# Designing a minibinder for tubulin-specific chaperone A

The target is tubulin-specific chaperone A from Fungi incertae sedis.

Target sequence: MSTIQRHLEIKTGVVKRIYKEGLYYIKEKDQQQAKIDKMVENGEDEYDIKKQREVLDETLRMIPDGKKRLAAAYQELQTLVLQNAEEPSVNATKEFKNASELLKEIEL

Starting binder sequence: EEEEEEKKKLQEFLNDIFERLDRGELTKEEDVKIALFLKKIFEERRGSLIPPSQRKRFKRFYKYVFNQ

Predicted complex (target, then binder):
Amino acid sequence: MSTIQRHLEIKTGVVKRIYKEGLYYIKEKDQQQAKIDKMVENGEDEYDIKKQREVLDETLRMIPDGKKRLAAAYQELQTLVLQNAEEPSVNATKEFKNASELLKEIEL
Amino acid sequence: EEEEEEKKKLQEFLNDIFERLDRGELTKEEDVKIALFLKKIFEERRGSLIPPSQRKRFKRFYKYVFNQ
């Protein structure tokens, strides 16, 4: 495995991890909002609801942070793909194909 | 005060780790060592020195290391 193939593999993994991390925060946000909605509907203690809204706010802040990190990692992988798009020793490799497919899958 | 300095040093250390993780600069061995070190910090009362954003990043990092 060449140095470029190793970099493609590593950066593809980084993009996947950051993307999955972002999906998790969105899922956490939806779950927390649903929990708060039920607490309000049930007339639960005002202080307990406030604590849960603070937890929601913490999660909400992670979403734009995750998008920013994803965009940066995406750009790094994209640059590496483009730099090697006309190099047969690289563009025919599994690592290059996997990176290219991931970039098409993720919409910034 | 001394607690505020410790808090700043820990936050800077974690920021550096997460930046390196996001750039793919950590080895698998380094990931394991760091994940275990941070887990000990969270199990000790010093976990209160870590802001919520870094705690959430750690939770995802820990799962990444041990659930892959």

Every structure and binding outcome here is a computed prediction rather than a laboratory measurement.

## Helix 1 and the target's arginines

The first trial changes the binder's aspartate 22 to glutamate and arginine 23 to glutamate, and is predicted to diminish binding sharply. In the starting design, Asp22 in helix 1 forms salt bridges with the target's Arg17 and Arg69 and rests against its Ile18, while Arg23 only grazes the surface. The variant cannot be placed reliably on the target. Glutamate keeps the charge at 22, so its extra length may be the trouble, though the charge reversal at 23 could also matter.

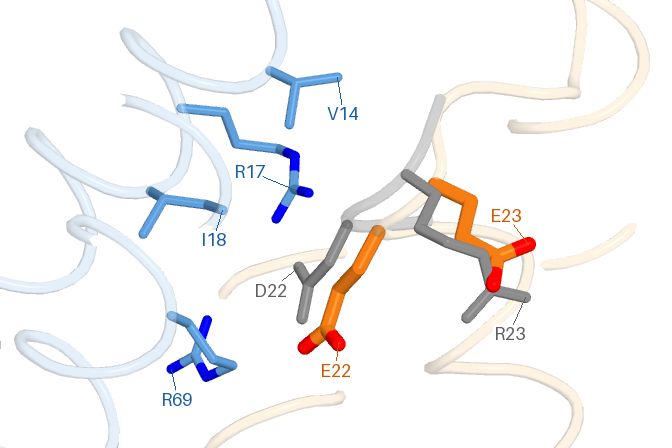
Aspartate 22 to glutamate and arginine 23 to glutamate, overlaid on the earlier pose near target Val14, Arg17, Ile18 and Arg69, with old side chains gray, new ones orange and target residues blue. Dashes in these pictures mark polar contacts in a single prediction; some don't hold up in repeat predictions, and the text doesn't count them.

Changing aspartate 22 to leucine and serine 53 to isoleucine also brings a steep predicted loss of binding. The starting design is still the working design, with Ser53 in helix 3 touching the target's Met62. Isoleucine might suit that greasy neighbor, but leucine at 22 offers the target's arginines no negative charge. No dependable complex emerges to test either idea.

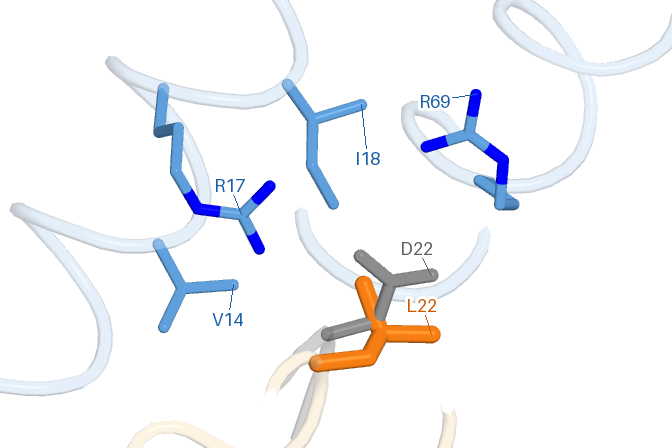
Aspartate 22 to leucine, overlaid on the earlier pose near target Val14, Arg17, Ile18 and Arg69.

## The middle of helix 3

Next come arginine 57 to aspartate and lysine 59 to methionine, which are predicted to diminish binding greatly. The binder's Arg57 makes a salt bridge with the target's Glu21 and lies against Met62 and Arg69, uncomfortably near the positive charges of Arg17 and Arg69. Lys59 just brushes target Tyr24. An acid at 57 might seem to relieve the repulsion, but it is short and could itself be repelled by Glu21. The variant's position is left uncertain.

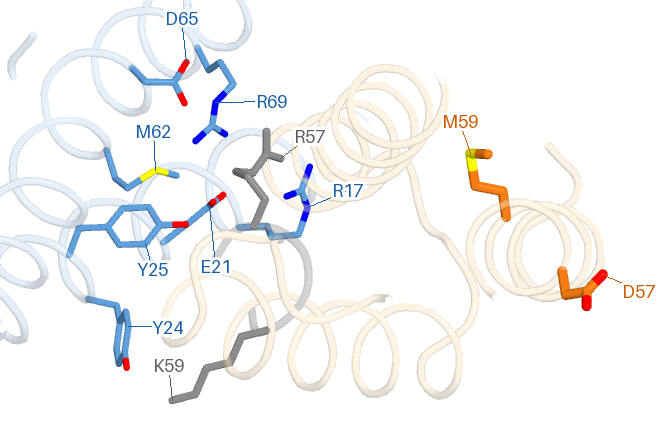
Arginine 57 to aspartate and lysine 59 to methionine, overlaid on the earlier pose near target Arg17, Glu21, Tyr24, Met62 and Arg69.

With arginine 57 to tyrosine and arginine 60 to phenylalanine, predicted binding falls heavily, and no trustworthy arrangement is found. The binder's Arg60 ordinarily lies across the target's Glu21, Tyr24 and Tyr25, where a ring looks reasonable. Together, however, the edits remove both positive charges beside Glu21, including its salt bridge partner at 57.

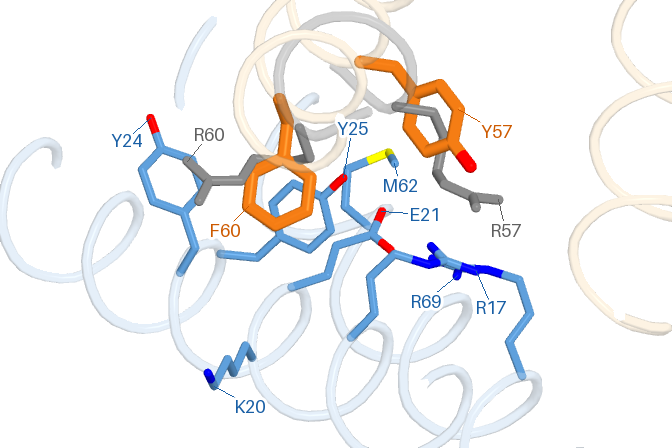
Arginine 57 to tyrosine and arginine 60 to phenylalanine, overlaid on the earlier pose near target Glu21, Tyr24, Tyr25, Met62 and Arg69.

A trial of arginine 57 to tryptophan and tyrosine 64 to serine is predicted to diminish binding severely. Tryptophan cannot replace the ionic link to the target's Glu21, and serine gives up the ring that Tyr64 lays against target Arg17. Either loss could explain why the binder no longer settles into a clear position.

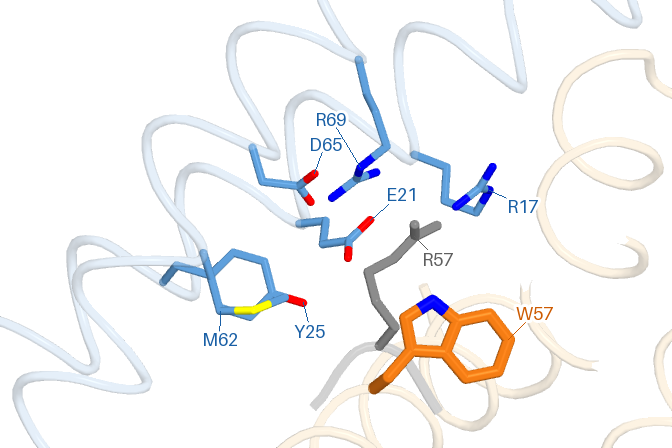
Arginine 57 to tryptophan, overlaid on the earlier pose near target Arg17, Glu21, Tyr25, Met62 and Arg69.

Pairing lysine 56 to methionine with arginine 57 to aspartate gives another large predicted drop, with no credible complex. The binder's Lys56 uses its whole length: it forms a salt bridge with the target's Glu28, hydrogen bonds to Thr59 and nestles against Glu58 and Met62. Methionine has a similar shape but lacks the charged tip, so this variant probably forfeits the links to both Glu28 and Glu21.

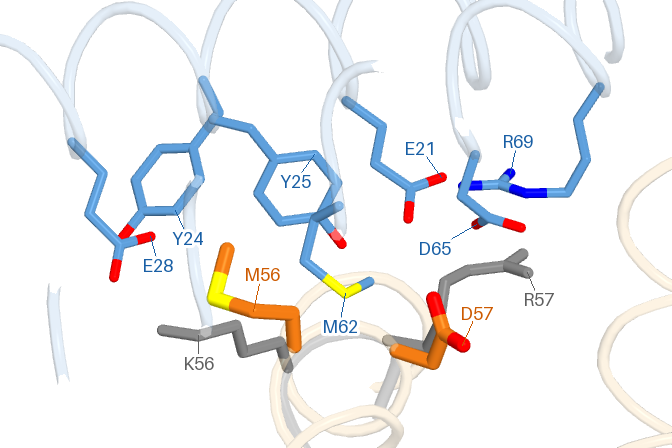
Lysine 56 to methionine and arginine 57 to aspartate, overlaid on the earlier pose near target Glu21, Tyr25, Glu28, Met62 and Arg69.

## Charged contacts and the ends of helix 3

The edits aspartate 22 to asparagine and proline 52 to glutamate are expected to diminish binding markedly. Asparagine preserves the size of Asp22 without the charge that attracts the target's arginines. Pro52 sits against target Glu58, so a glutamate there would bring like charges together. Both explanations are inferences, since the variant has no reliable placement.

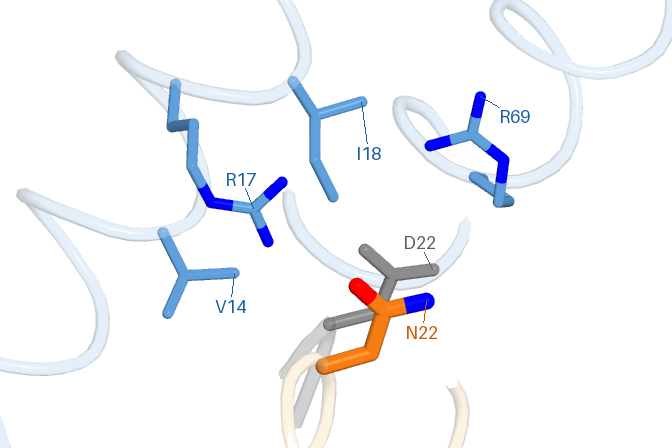
Aspartate 22 to asparagine, overlaid on the earlier pose near target Val14, Arg17, Ile18 and Arg69.

Changing arginine 57 to lysine and arginine 60 to isoleucine is predicted to diminish binding, though less drastically. Lys57 still touches the target's Met62 and avoids the nearby arginines, but loses the salt bridge to Glu21. Ile60 keeps the same neighbors as Arg60. The binder's Lys63 and Tyr64 pick up contacts with target Tyr24 and Lys20, respectively, while its Leu21 and Ser53 lose some contact. Positive charge alone may not be enough at 57, where arginine's reach could matter.

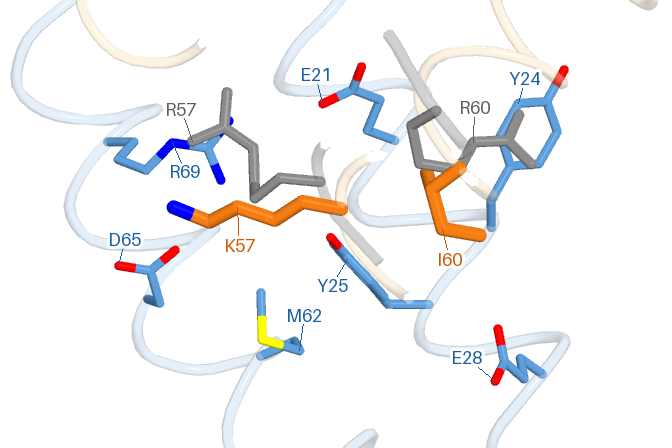
Arginine 57 to lysine and arginine 60 to isoleucine, near target Glu21, Tyr24, Tyr25, Met62 and Arg69.

The combination of serine 53 to glutamate and tyrosine 64 to tryptophan is predicted to boost binding. Glu53 keeps the contact with the target's Met62 and adds a salt bridge to Arg61. Trp64 spreads over target Lys16 as well as Arg17, and a broad ring is well suited to lying along such long, basic side chains. Arg57 fits less snugly against Glu21 but retains its salt bridge. Either edit could be responsible, and both enter the working design.

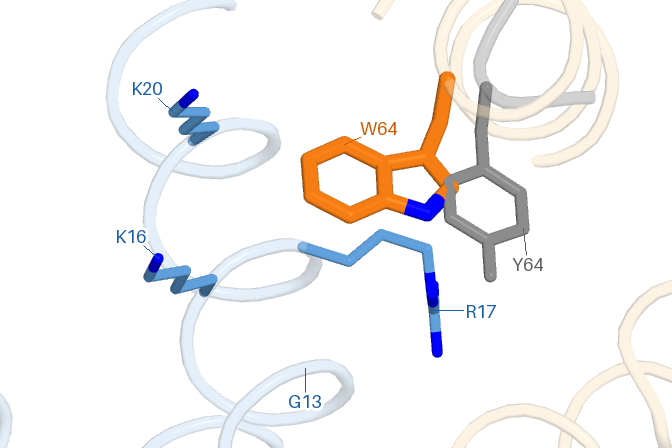
Tyrosine 64 to tryptophan, near target Gly13, Lys16, Arg17 and Lys20.

On this new background, aspartate 22 to glutamate and lysine 56 to leucine are predicted to diminish binding steeply. The longer acid may again sit poorly by the target's arginines, and leucine can make neither the salt bridge to Glu28 nor the hydrogen bond to Thr59. The modelled complex is too uncertain to separate these effects.

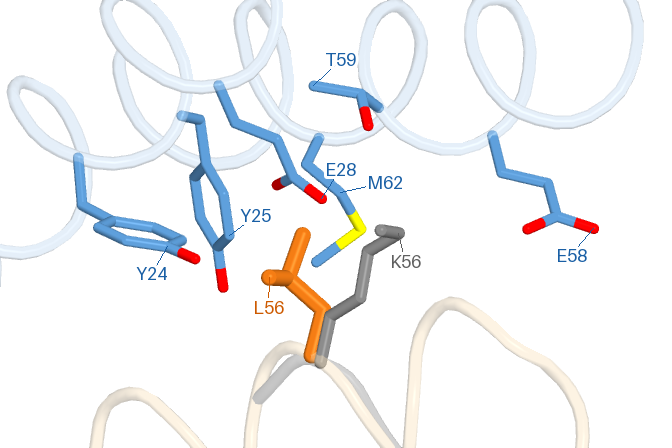
Lysine 56 to leucine, overlaid on the earlier pose near target Tyr25, Glu28, Glu58, Thr59 and Met62.

Predicted binding also falls a long way with lysine 56 to histidine and arginine 57 to valine, and the binder finds no convincing position. Histidine is shorter than lysine and usually neutral, while valine is small and nonpolar. Neither seems able to maintain the original salt bridges to the target's Glu28 and Glu21.

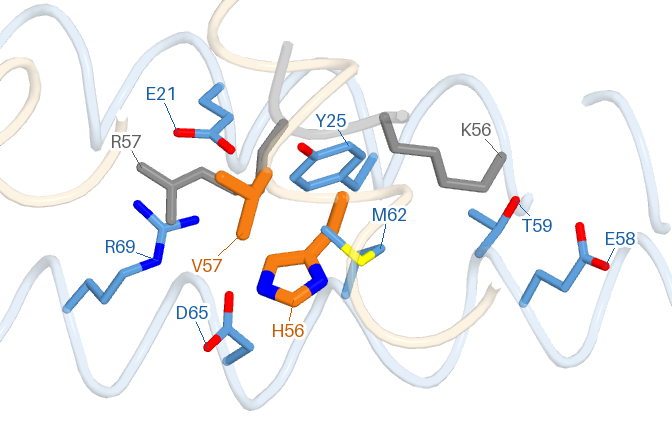
Lysine 56 to histidine and arginine 57 to valine, overlaid on the earlier pose near target Glu21, Tyr25, Thr59, Met62 and Arg69.

## Around the target's Arg17 and Tyr24

Changing leucine 21 to tyrosine and arginine 23 to glycine is predicted to diminish binding greatly. Tyr21 keeps the backbone hydrogen bond that Leu21 makes with the target's Arg17, adds a further hydrogen bond and leans against that residue. Gly23, like Arg23, makes only glancing contact. Arg57 fits closer to target Glu21 and away from Arg17, while Trp64 loses Lys16. These shifts do not account for so large a drop, although glycine might destabilize helix 1.

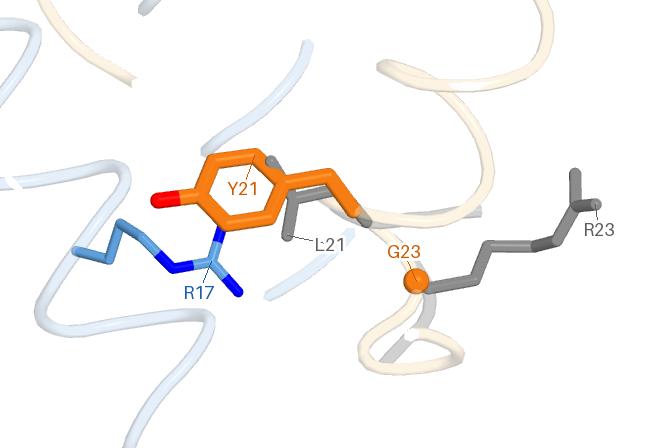
Leucine 21 to tyrosine and arginine 23 to glycine, near target Arg17.

Leucine 26 to phenylalanine, together with arginine 60 to phenylalanine, yields a predicted boost in binding. Position 26 lies in a loop and has no lasting contact with the target before or after. Phe60 rests on the target's Lys20, Glu21 and Tyr24, trading away Arg60's contact with Tyr25, which now shares a backbone hydrogen bond with the binder's Lys56. A ring plausibly suits this mix of aromatic surface and long side chains. Phe60 fared badly earlier alongside Tyr57, which points toward the loss of Arg57 in that trial, though the background also differed. Both edits join the working design, and their separate contributions are unknown.

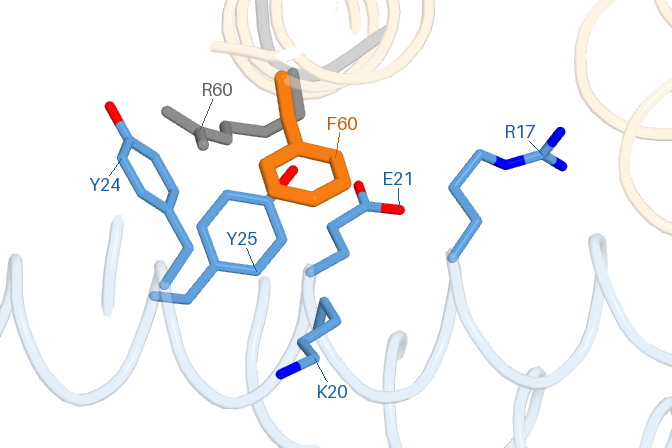
Arginine 60 to phenylalanine, near target Arg17, Lys20, Glu21, Tyr24 and Tyr25.

## The loops, the rim and helix 1

With arginine 23 to lysine and arginine 46 to leucine, predicted binding is essentially unchanged. Neither arginine holds a steady contact in the working design. Lys23 skims the target's Val14, Leu46 stays clear in its loop, and the binder's Leu21 regains side-chain contact with target Arg17. These peripheral edits appear to be tolerated, but are not kept.

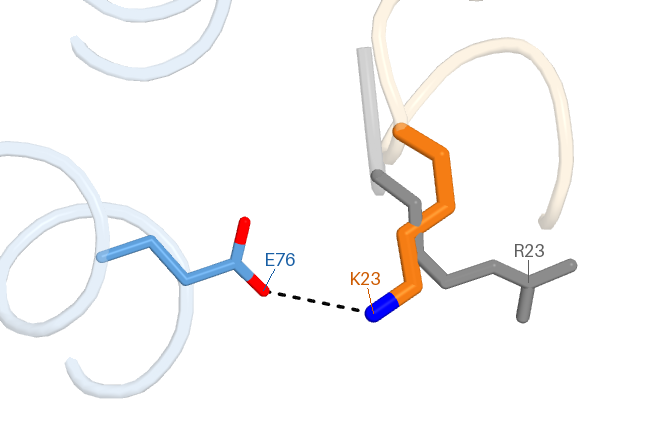
Arginine 23 to lysine, shown with target Glu76.

The edits leucine 14 to phenylalanine and glutamate 53 to alanine leave predicted binding about level, and the working design stays as it is. Position 14 has no persistent target contact in either form. Ala53 still touches the target's Met62 but gives up the salt bridge to Arg61. The binder's Lys56 loses its backbone bond with Tyr25, while Leu21 gains contact with Arg17. The Arg61 bridge therefore looks dispensable, unless Phe14 somehow compensates.

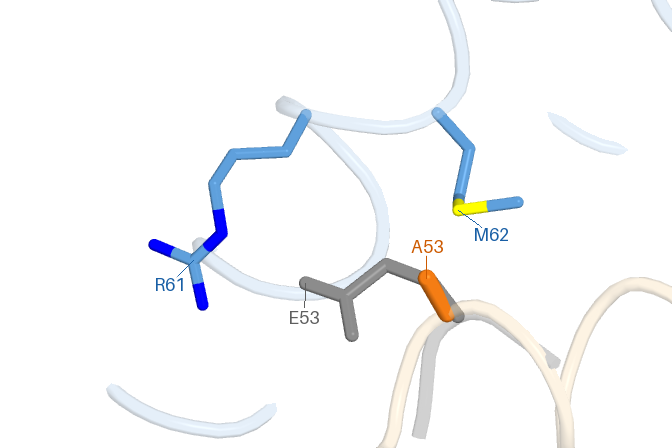
Glutamate 53 to alanine, near target Arg61 and Met62.

Changing aspartate 22 to alanine and phenylalanine 26 back to leucine is predicted to diminish binding sharply. In the working design, Asp22 rests on the target's Ile18 and pairs with Arg69. Ala22 loses both interactions and only brushes Val14 and Arg17. Leu26 remains off the interface, and the backbone bond between binder Lys56 and target Tyr25 disappears. The missing acid is the likelier cause, but undoing Phe26 may contribute.

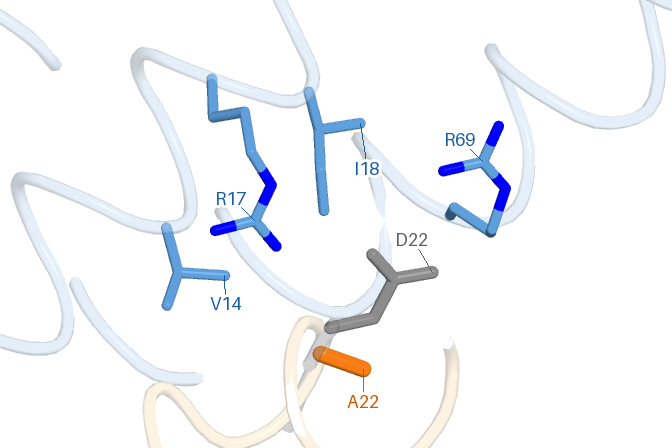
Aspartate 22 to alanine, near target Val14, Arg17, Ile18 and Arg69.

## The complete interface

The best design carries serine 53 to glutamate, tyrosine 64 to tryptophan, leucine 26 to phenylalanine and arginine 60 to phenylalanine. It is predicted to bind far better than the starting design, and its interface is modelled with confidence.

Final binder sequence: EEEEEEKKKLQEFLNDIFERLDRGEFTKEEDVKIALFLKKIFEERRGSLIPPEQRKRFKFFYKWVFNQ

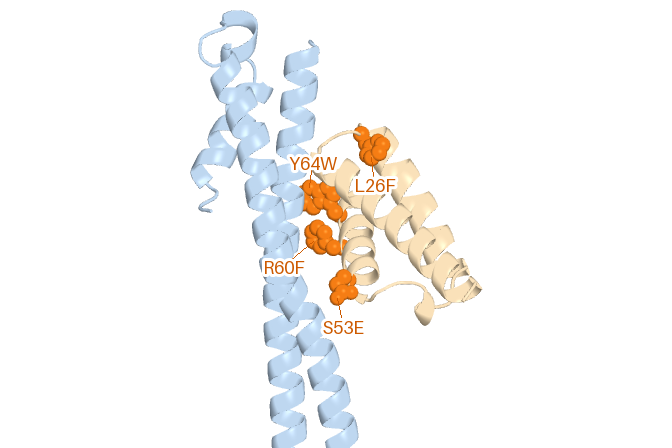
The whole final complex, with the target pale blue, the binder pale orange and side chains that differ from the start as orange spheres.

The predictions favor keeping a charged core on the binder. Position 22 suits a short acid facing the target's Arg69 and Ile18. Position 56 suits a lysine that reaches Glu28 and Thr59, and position 57 an arginine that pairs with Glu21 and lies along Met62. Every variant that replaces one of these has weaker predicted binding, even with a like-charged substitute, although each also carries a second edit.

Beside that core, the predictions favor aromatic rings: phenylalanine at 60 over the target's Lys20, Glu21 and Tyr24, and tryptophan at 64 over Lys16, Arg17 and Lys20. Binder Leu21 and Pro52 supply supporting contacts with target Arg17 and Glu58, position 53 appears to accept glutamate or alanine beside Met62, and Phe26 is retained without a clear role. The computed results argue against trading the core's charges for hydrophobic side chains, placing an acid at 57, or combining tyrosine at 21 with glycine at 23.